The surface that this nanobody covers on holo-[acyl-carrier-protein] synthase is built mostly from helices and loops, with aromatic and methionine side chains lying among charged ones.

Target sequence: MIVGIGTDVCDVRRIRETWARRGERFAERVLGPSELRVFHARRARVEARGLSYLATRFSAKEAFSKAIGLGMHMPMAWRACEILNLPGGQPVLRLHGALAAWFDARGLVGHVSVSDETDYATSFVVVETRDPALRDHGPSRPDPAPPDPA

Starting nanobody: QVQLVESGGGLVQTGGSLRLSCAASGRTDDIDMIGWFRQAPGKEREFVSSIMFLFDSTFYANSVKGRFTISRDNAKNTVYLQMNSLKAEDTAVYYCAATVYDPDDPSPDRVKTYWGQGTQVTVSS

Every structure and outcome here is computed rather than measured, so treat each as a presumably sensible guess.

At the start, CDR1 meets target R29 and the loop around M72, CDR2 covers target F26, F58 and W78, and CDR3 runs past target R79. Numbering is sequential along each chain, not by an antibody scheme. Each mutant carries substitutions in the nanobody and is built from and compared with the incumbent, the best design so far.

## M33R

What happens when CDR1 gains a positive charge through M33R? The mutant ranks better and becomes the incumbent. Arginine keeps methionine's packing against target M72 and H73 and adds a hydrogen bond to the M72 backbone. A long side chain with a polar tip seems to serve both purposes.

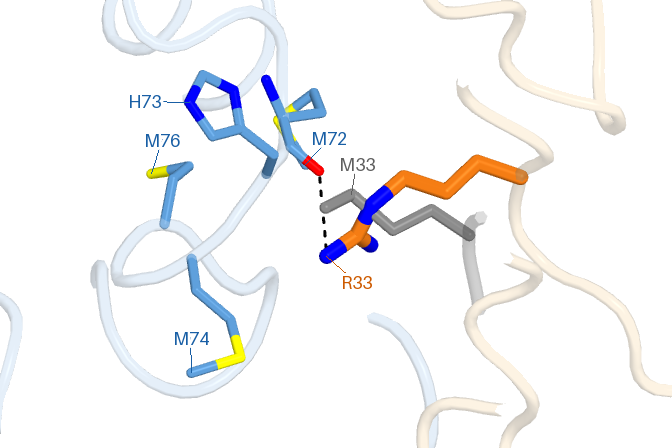
M33R beside target M72, H73, M74 and M76, with the old side chain gray, the new one orange and target residues blue. Only one of the repeated predictions is pictured each time, with dashes for its possible hydrogen bonds; the text counts only contacts that most of the models share.

## F55Y and D109S

Do the new hydroxyls of F55Y in CDR2 and D109S in CDR3 matter? The ranking is about the same, so the incumbent stays. Tyrosine lies against target R14, I15 and F58 as phenylalanine does, while position 109 still only grazes the target. Binder S57 gains a hydrogen bond to target E62, and binder L54 trades target F58 for R29, without net benefit.

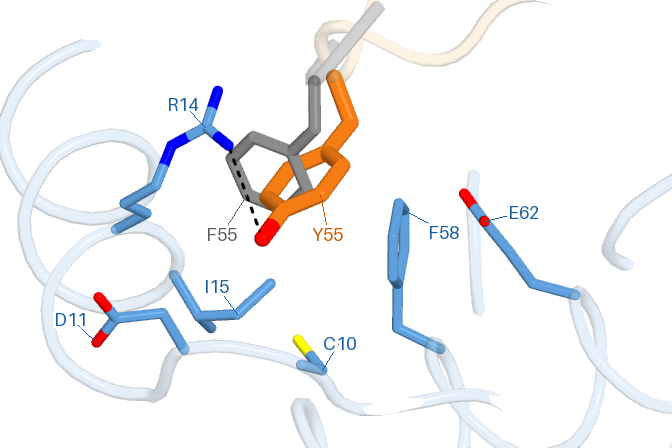
F55Y among target R14, I15, F58 and E62.

## D32T

What if D32T removes a charge from CDR1? Predicted binding is essentially unchanged, and aspartate is kept. Threonine gives up the salt bridge to target R29, and binder F47 and F59 lose some packing. The contacts do not explain why this costs so little.

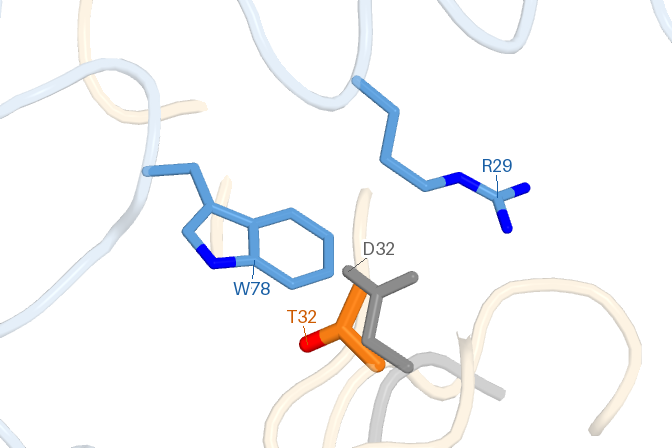
D32T near target R29 and W78.

## R33V and S57R

How does moving an arginine from CDR1 to CDR2, with R33V and S57R, work out? The mutant ranks about level with the incumbent, which remains. Valine touches target M72 but loses the hydrogen bond and the H73 contact. Binder R57 forms salt bridges with target D8 and E62, where serine only brushes E62, so gain may offset loss.

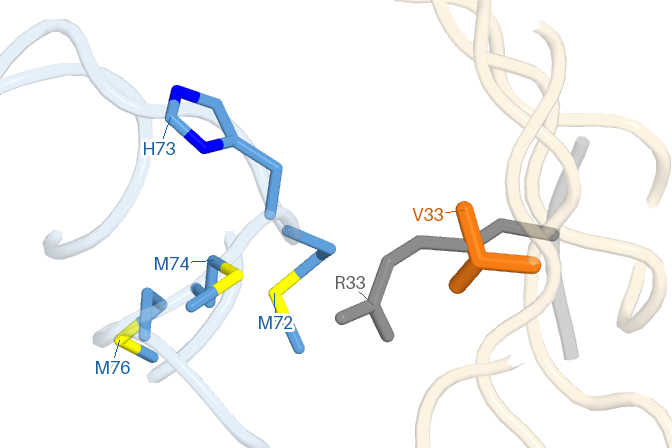
R33V beside target M72, H73, M74 and M76.

## D32E and L54G

What comes of lengthening one side chain with D32E and removing another with L54G? The pair is computed to be strongly unfavorable and is dropped. In the incumbent, binder D32 pairs with target R29, and binder L54 rests on target F26 and F58. The mutant cannot be placed reliably. Since position 32 tolerates threonine, losing leucine's hydrophobic bulk is the likelier cause, though it is not isolated.

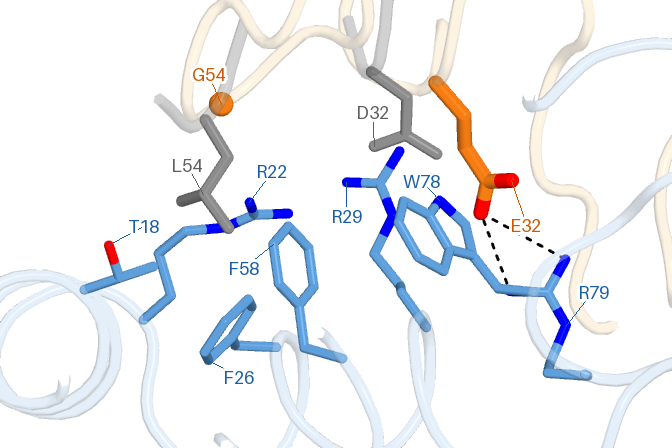
L54G and D32E with target F26, R29, F58 and W78.

## Y101W

How does the larger ring of Y101W fare in CDR3? It is predicted to strengthen binding and is carried forward. Tyrosine contacts target R29, while tryptophan reaches R25 too, and its broad face plausibly suits these arginines. Meanwhile, binder M52 switches from target M72 to F58.

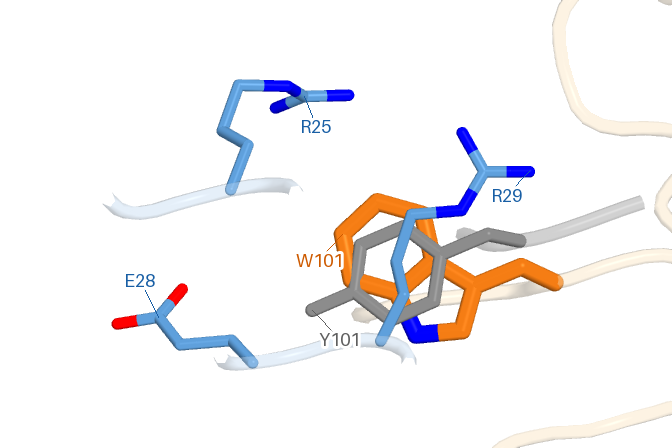
Y101W beside target R25, E28 and R29.

## R33I and L54I

What do the branched side chains of R33I and L54I bring? The mutant ranks far worse and is set aside. In the current incumbent, binder R33 forms a salt bridge with target E62, and binder L54 sits against target T18, F26 and F58. Isoleucine cannot supply that charge, but without a dependable mutant structure, the cause stays uncertain.

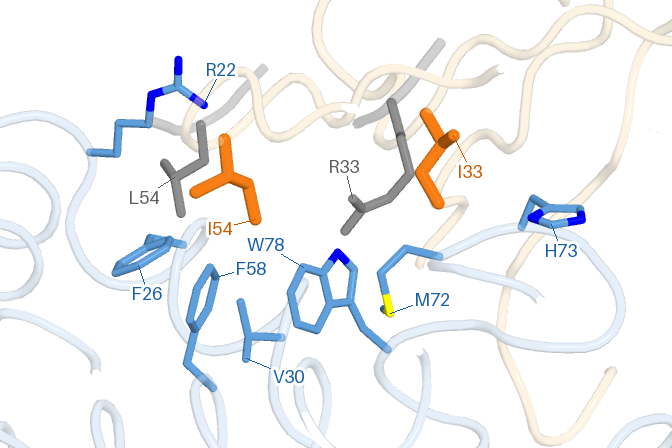
L54I and R33I with target F26, F58, M72 and W78.

## I34T and P108Q

Suppose CDR1 and CDR3 both become more polar, through I34T and P108Q: what follows? The pair is computed to be favorable, and both join the incumbent. Position 34 makes no lasting target contact either way. Glutamine keeps proline's backbone hydrogen bond to target R79, adds hydrogen bonds to the R79 backbone and H96, and packs around target P33. Binder W101 also trades target R25 for R79. The contacts point to glutamine, but I34T could contribute indirectly.

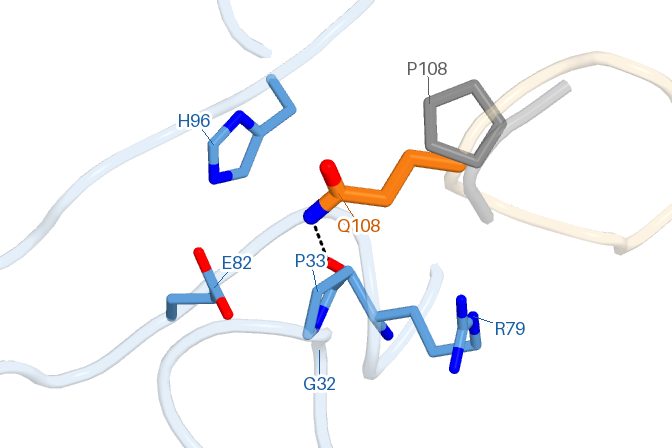
P108Q among target P33, R79, E82 and H96.

## W101Y and Q108D

Where do W101Y and Q108D leave CDR3? Together they are predicted to weaken binding, and neither is kept. Tyrosine retains target R29 but loses tryptophan's contacts with E28 and R79. Aspartate holds only the backbone hydrogen bond to target R79. Both side chains may simply lack the reach.

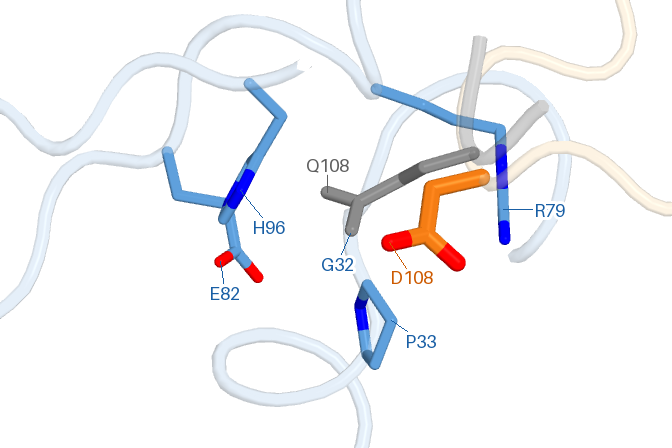
Q108D near target P33, R79, E82 and H96.

## R33V

What does R33V do on its own? It ranks far worse, so arginine stays. Valine cannot reproduce the salt bridge to target E62, and no trustworthy pose emerges. This suggests that S57R compensates in the earlier pairing, although the incumbent has also changed since then.

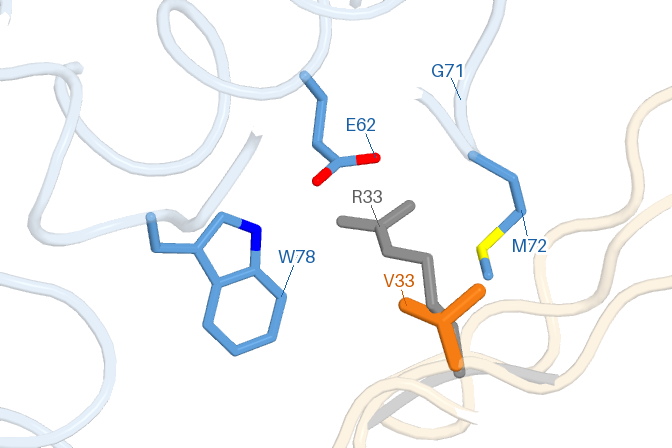
R33V, laid onto the earlier design's pose, with target E62, G71, M72 and W78.

## W101Y and Q108P

What if W101Y and Q108P restore the starting CDR3? The mutant is predicted to weaken binding greatly and is discarded. Tyrosine again contacts only target R29, and proline keeps only the backbone hydrogen bond to target R79. These contacts match those of the aspartate mutant, so they do not account for the steeper fall.

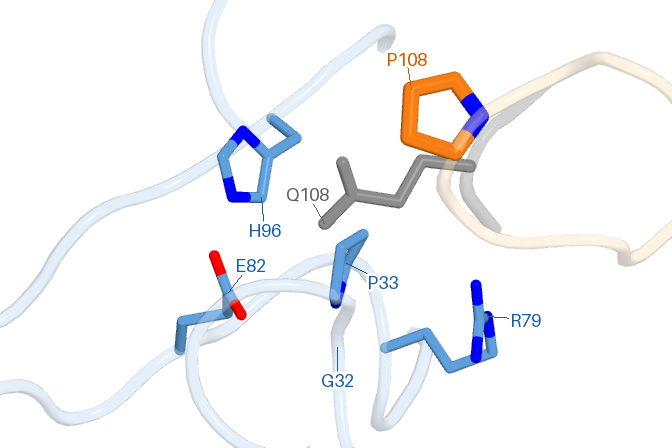
Q108P beside target P33, R79 and H96.

## D29N and R33N

How do neutral amides, D29N and R33N, suit CDR1? They are computed to be highly unfavorable, and the incumbent stands. The nanobody adopts a different pose, with position 33 touching target M74 instead of E62 and M72. Binder position 29 goes from no stable contact to skimming target R29, so the missing arginine is the stronger suspect.

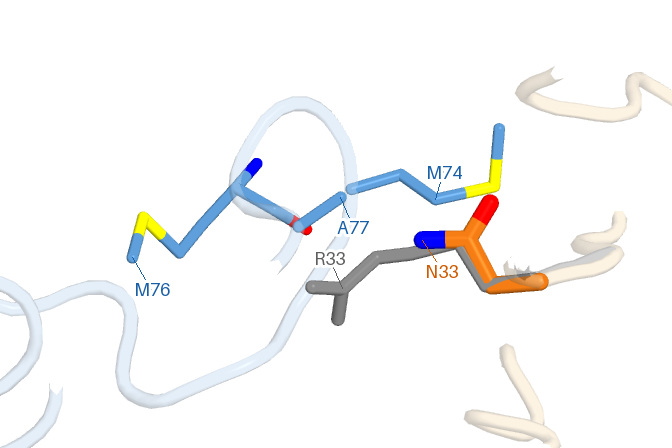
R33N near target M74, M76 and A77, with the old binder laid onto the new pose.

## F55A and T113R

What is the balance of trimming CDR2 with F55A and enlarging a CDR3 side chain with T113R? The mutant ranks worse and is not retained. The pose shifts, and alanine touches target F58 and E62 but loses R14 and I15. Arginine hydrogen-bonds to the backbones of target M74 and P75, where threonine hardly meets M74. Losing the ring may outweigh those new bonds.

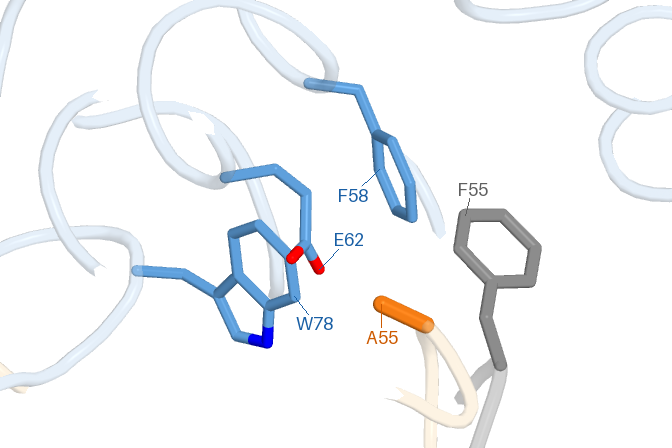
F55A near target F58, E62 and W78, with the old binder laid onto the new pose.

## R33I

And R33I, with binder L54 left in place? It is predicted to weaken binding sharply and is rejected. Arginine's contacts with target E62 and M72 give way to an unresolved pose. As with valine, a short nonpolar side chain seems unable to serve this acidic site.

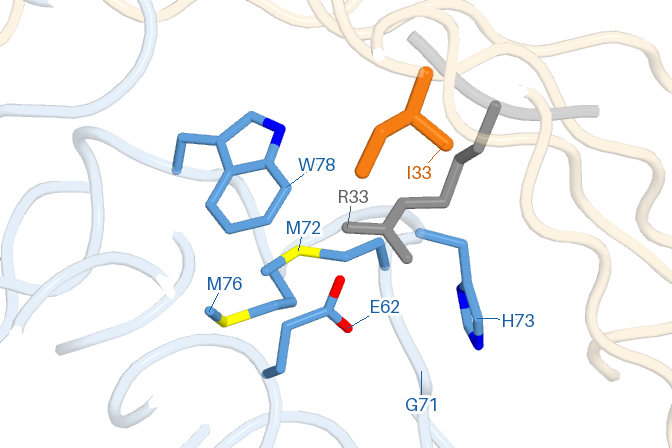
R33I among target E62, M72, H73 and M76.

## M52E and F59I

How does CDR2 respond to M52E and F59I? The mutant ranks better and takes over as incumbent. Glutamate lies against target F58 and W78 as methionine does, while isoleucine keeps target K66 and adds S65. As the pose shifts, binder R33 gains a hydrogen bond to the target M76 backbone, and framework F37 and F47 meet target P75 and G69, respectively. Binder Q108 stops packing against target R79. The gain may come from this resettling, but neither substitution can claim it alone.

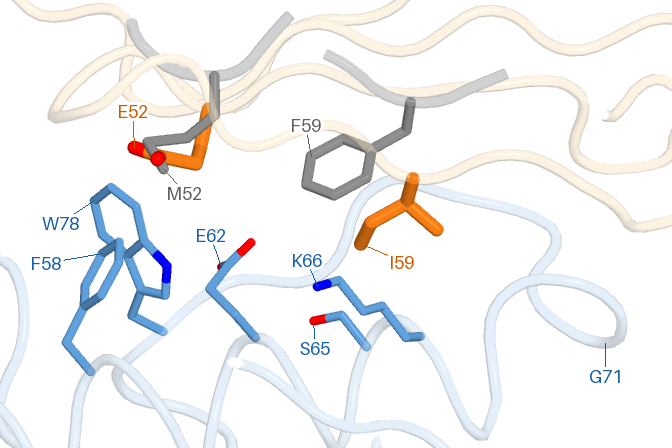
M52E and F59I with target F58, S65, K66 and W78.

## Q108P

What does Q108P do with binder W101 present? It is computed to be roughly neutral, and glutamine stays. Proline loses target P33 and H96 but keeps the backbone hydrogen bond to R79. Binder D109 gains its own backbone hydrogen bond to target R79 and touches A80, perhaps making up the difference.

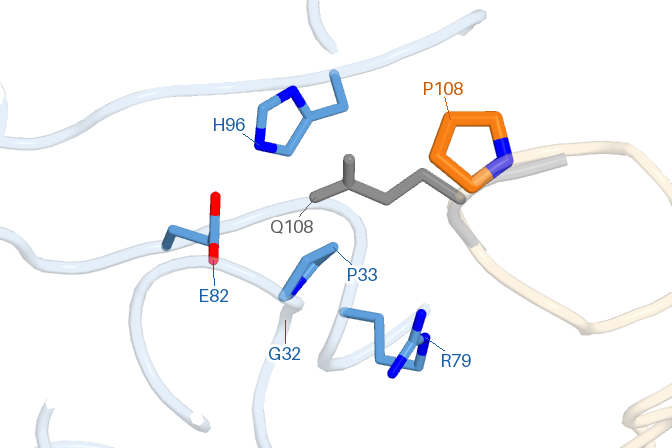
Q108P with target G32, P33, R79 and H96.

## What the target wants

The best design is the M52E and F59I mutant, which also carries M33R, I34T, Y101W and P108Q. It ranks far better than the start, and its interface is predicted with confidence.

Final nanobody: QVQLVESGGGLVQTGGSLRLSCAASGRTDDIDRTGWFRQAPGKEREFVSSIEFLFDSTIYANSVKGRFTISRDNAKNTVYLQMNSLKAEDTAVYYCAATVWDPDDPSQDRVKTYWGQGTQVTVSS

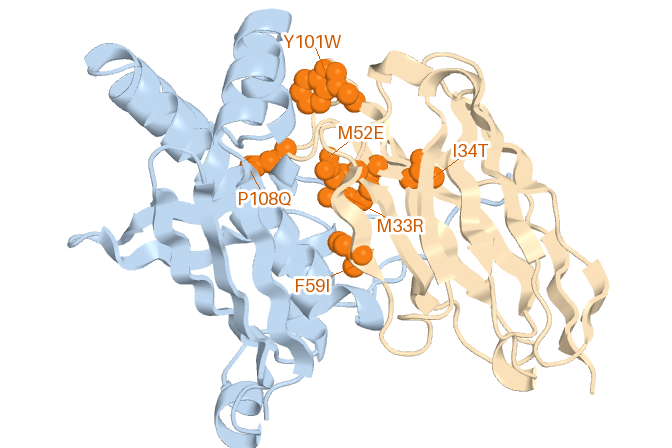
The whole final complex, with the target pale blue, the binder pale orange and side chains that differ from the start as orange spheres.

Above all, the predictions favor an arginine within reach of target E62, supplied by binder R33. They also favor tryptophan at binder position 101, against target E28, R29 and R79. Hydrophobic bulk at binder 54 and an aromatic ring at 55 appear to suit the patch around target F58, although that evidence comes from paired substitutions. Binder E52 and I59 are favored together.

Glutamine at binder 108 reaches target H96, yet proline does about as well in the final setting, and the salt bridge from binder D32 is dispensable where tested. The predictions argue against short, uncharged residues at binder 33 without a compensating arginine, against returning 101 to tyrosine, and, more tentatively, against stripping the side chains from 54 or 55.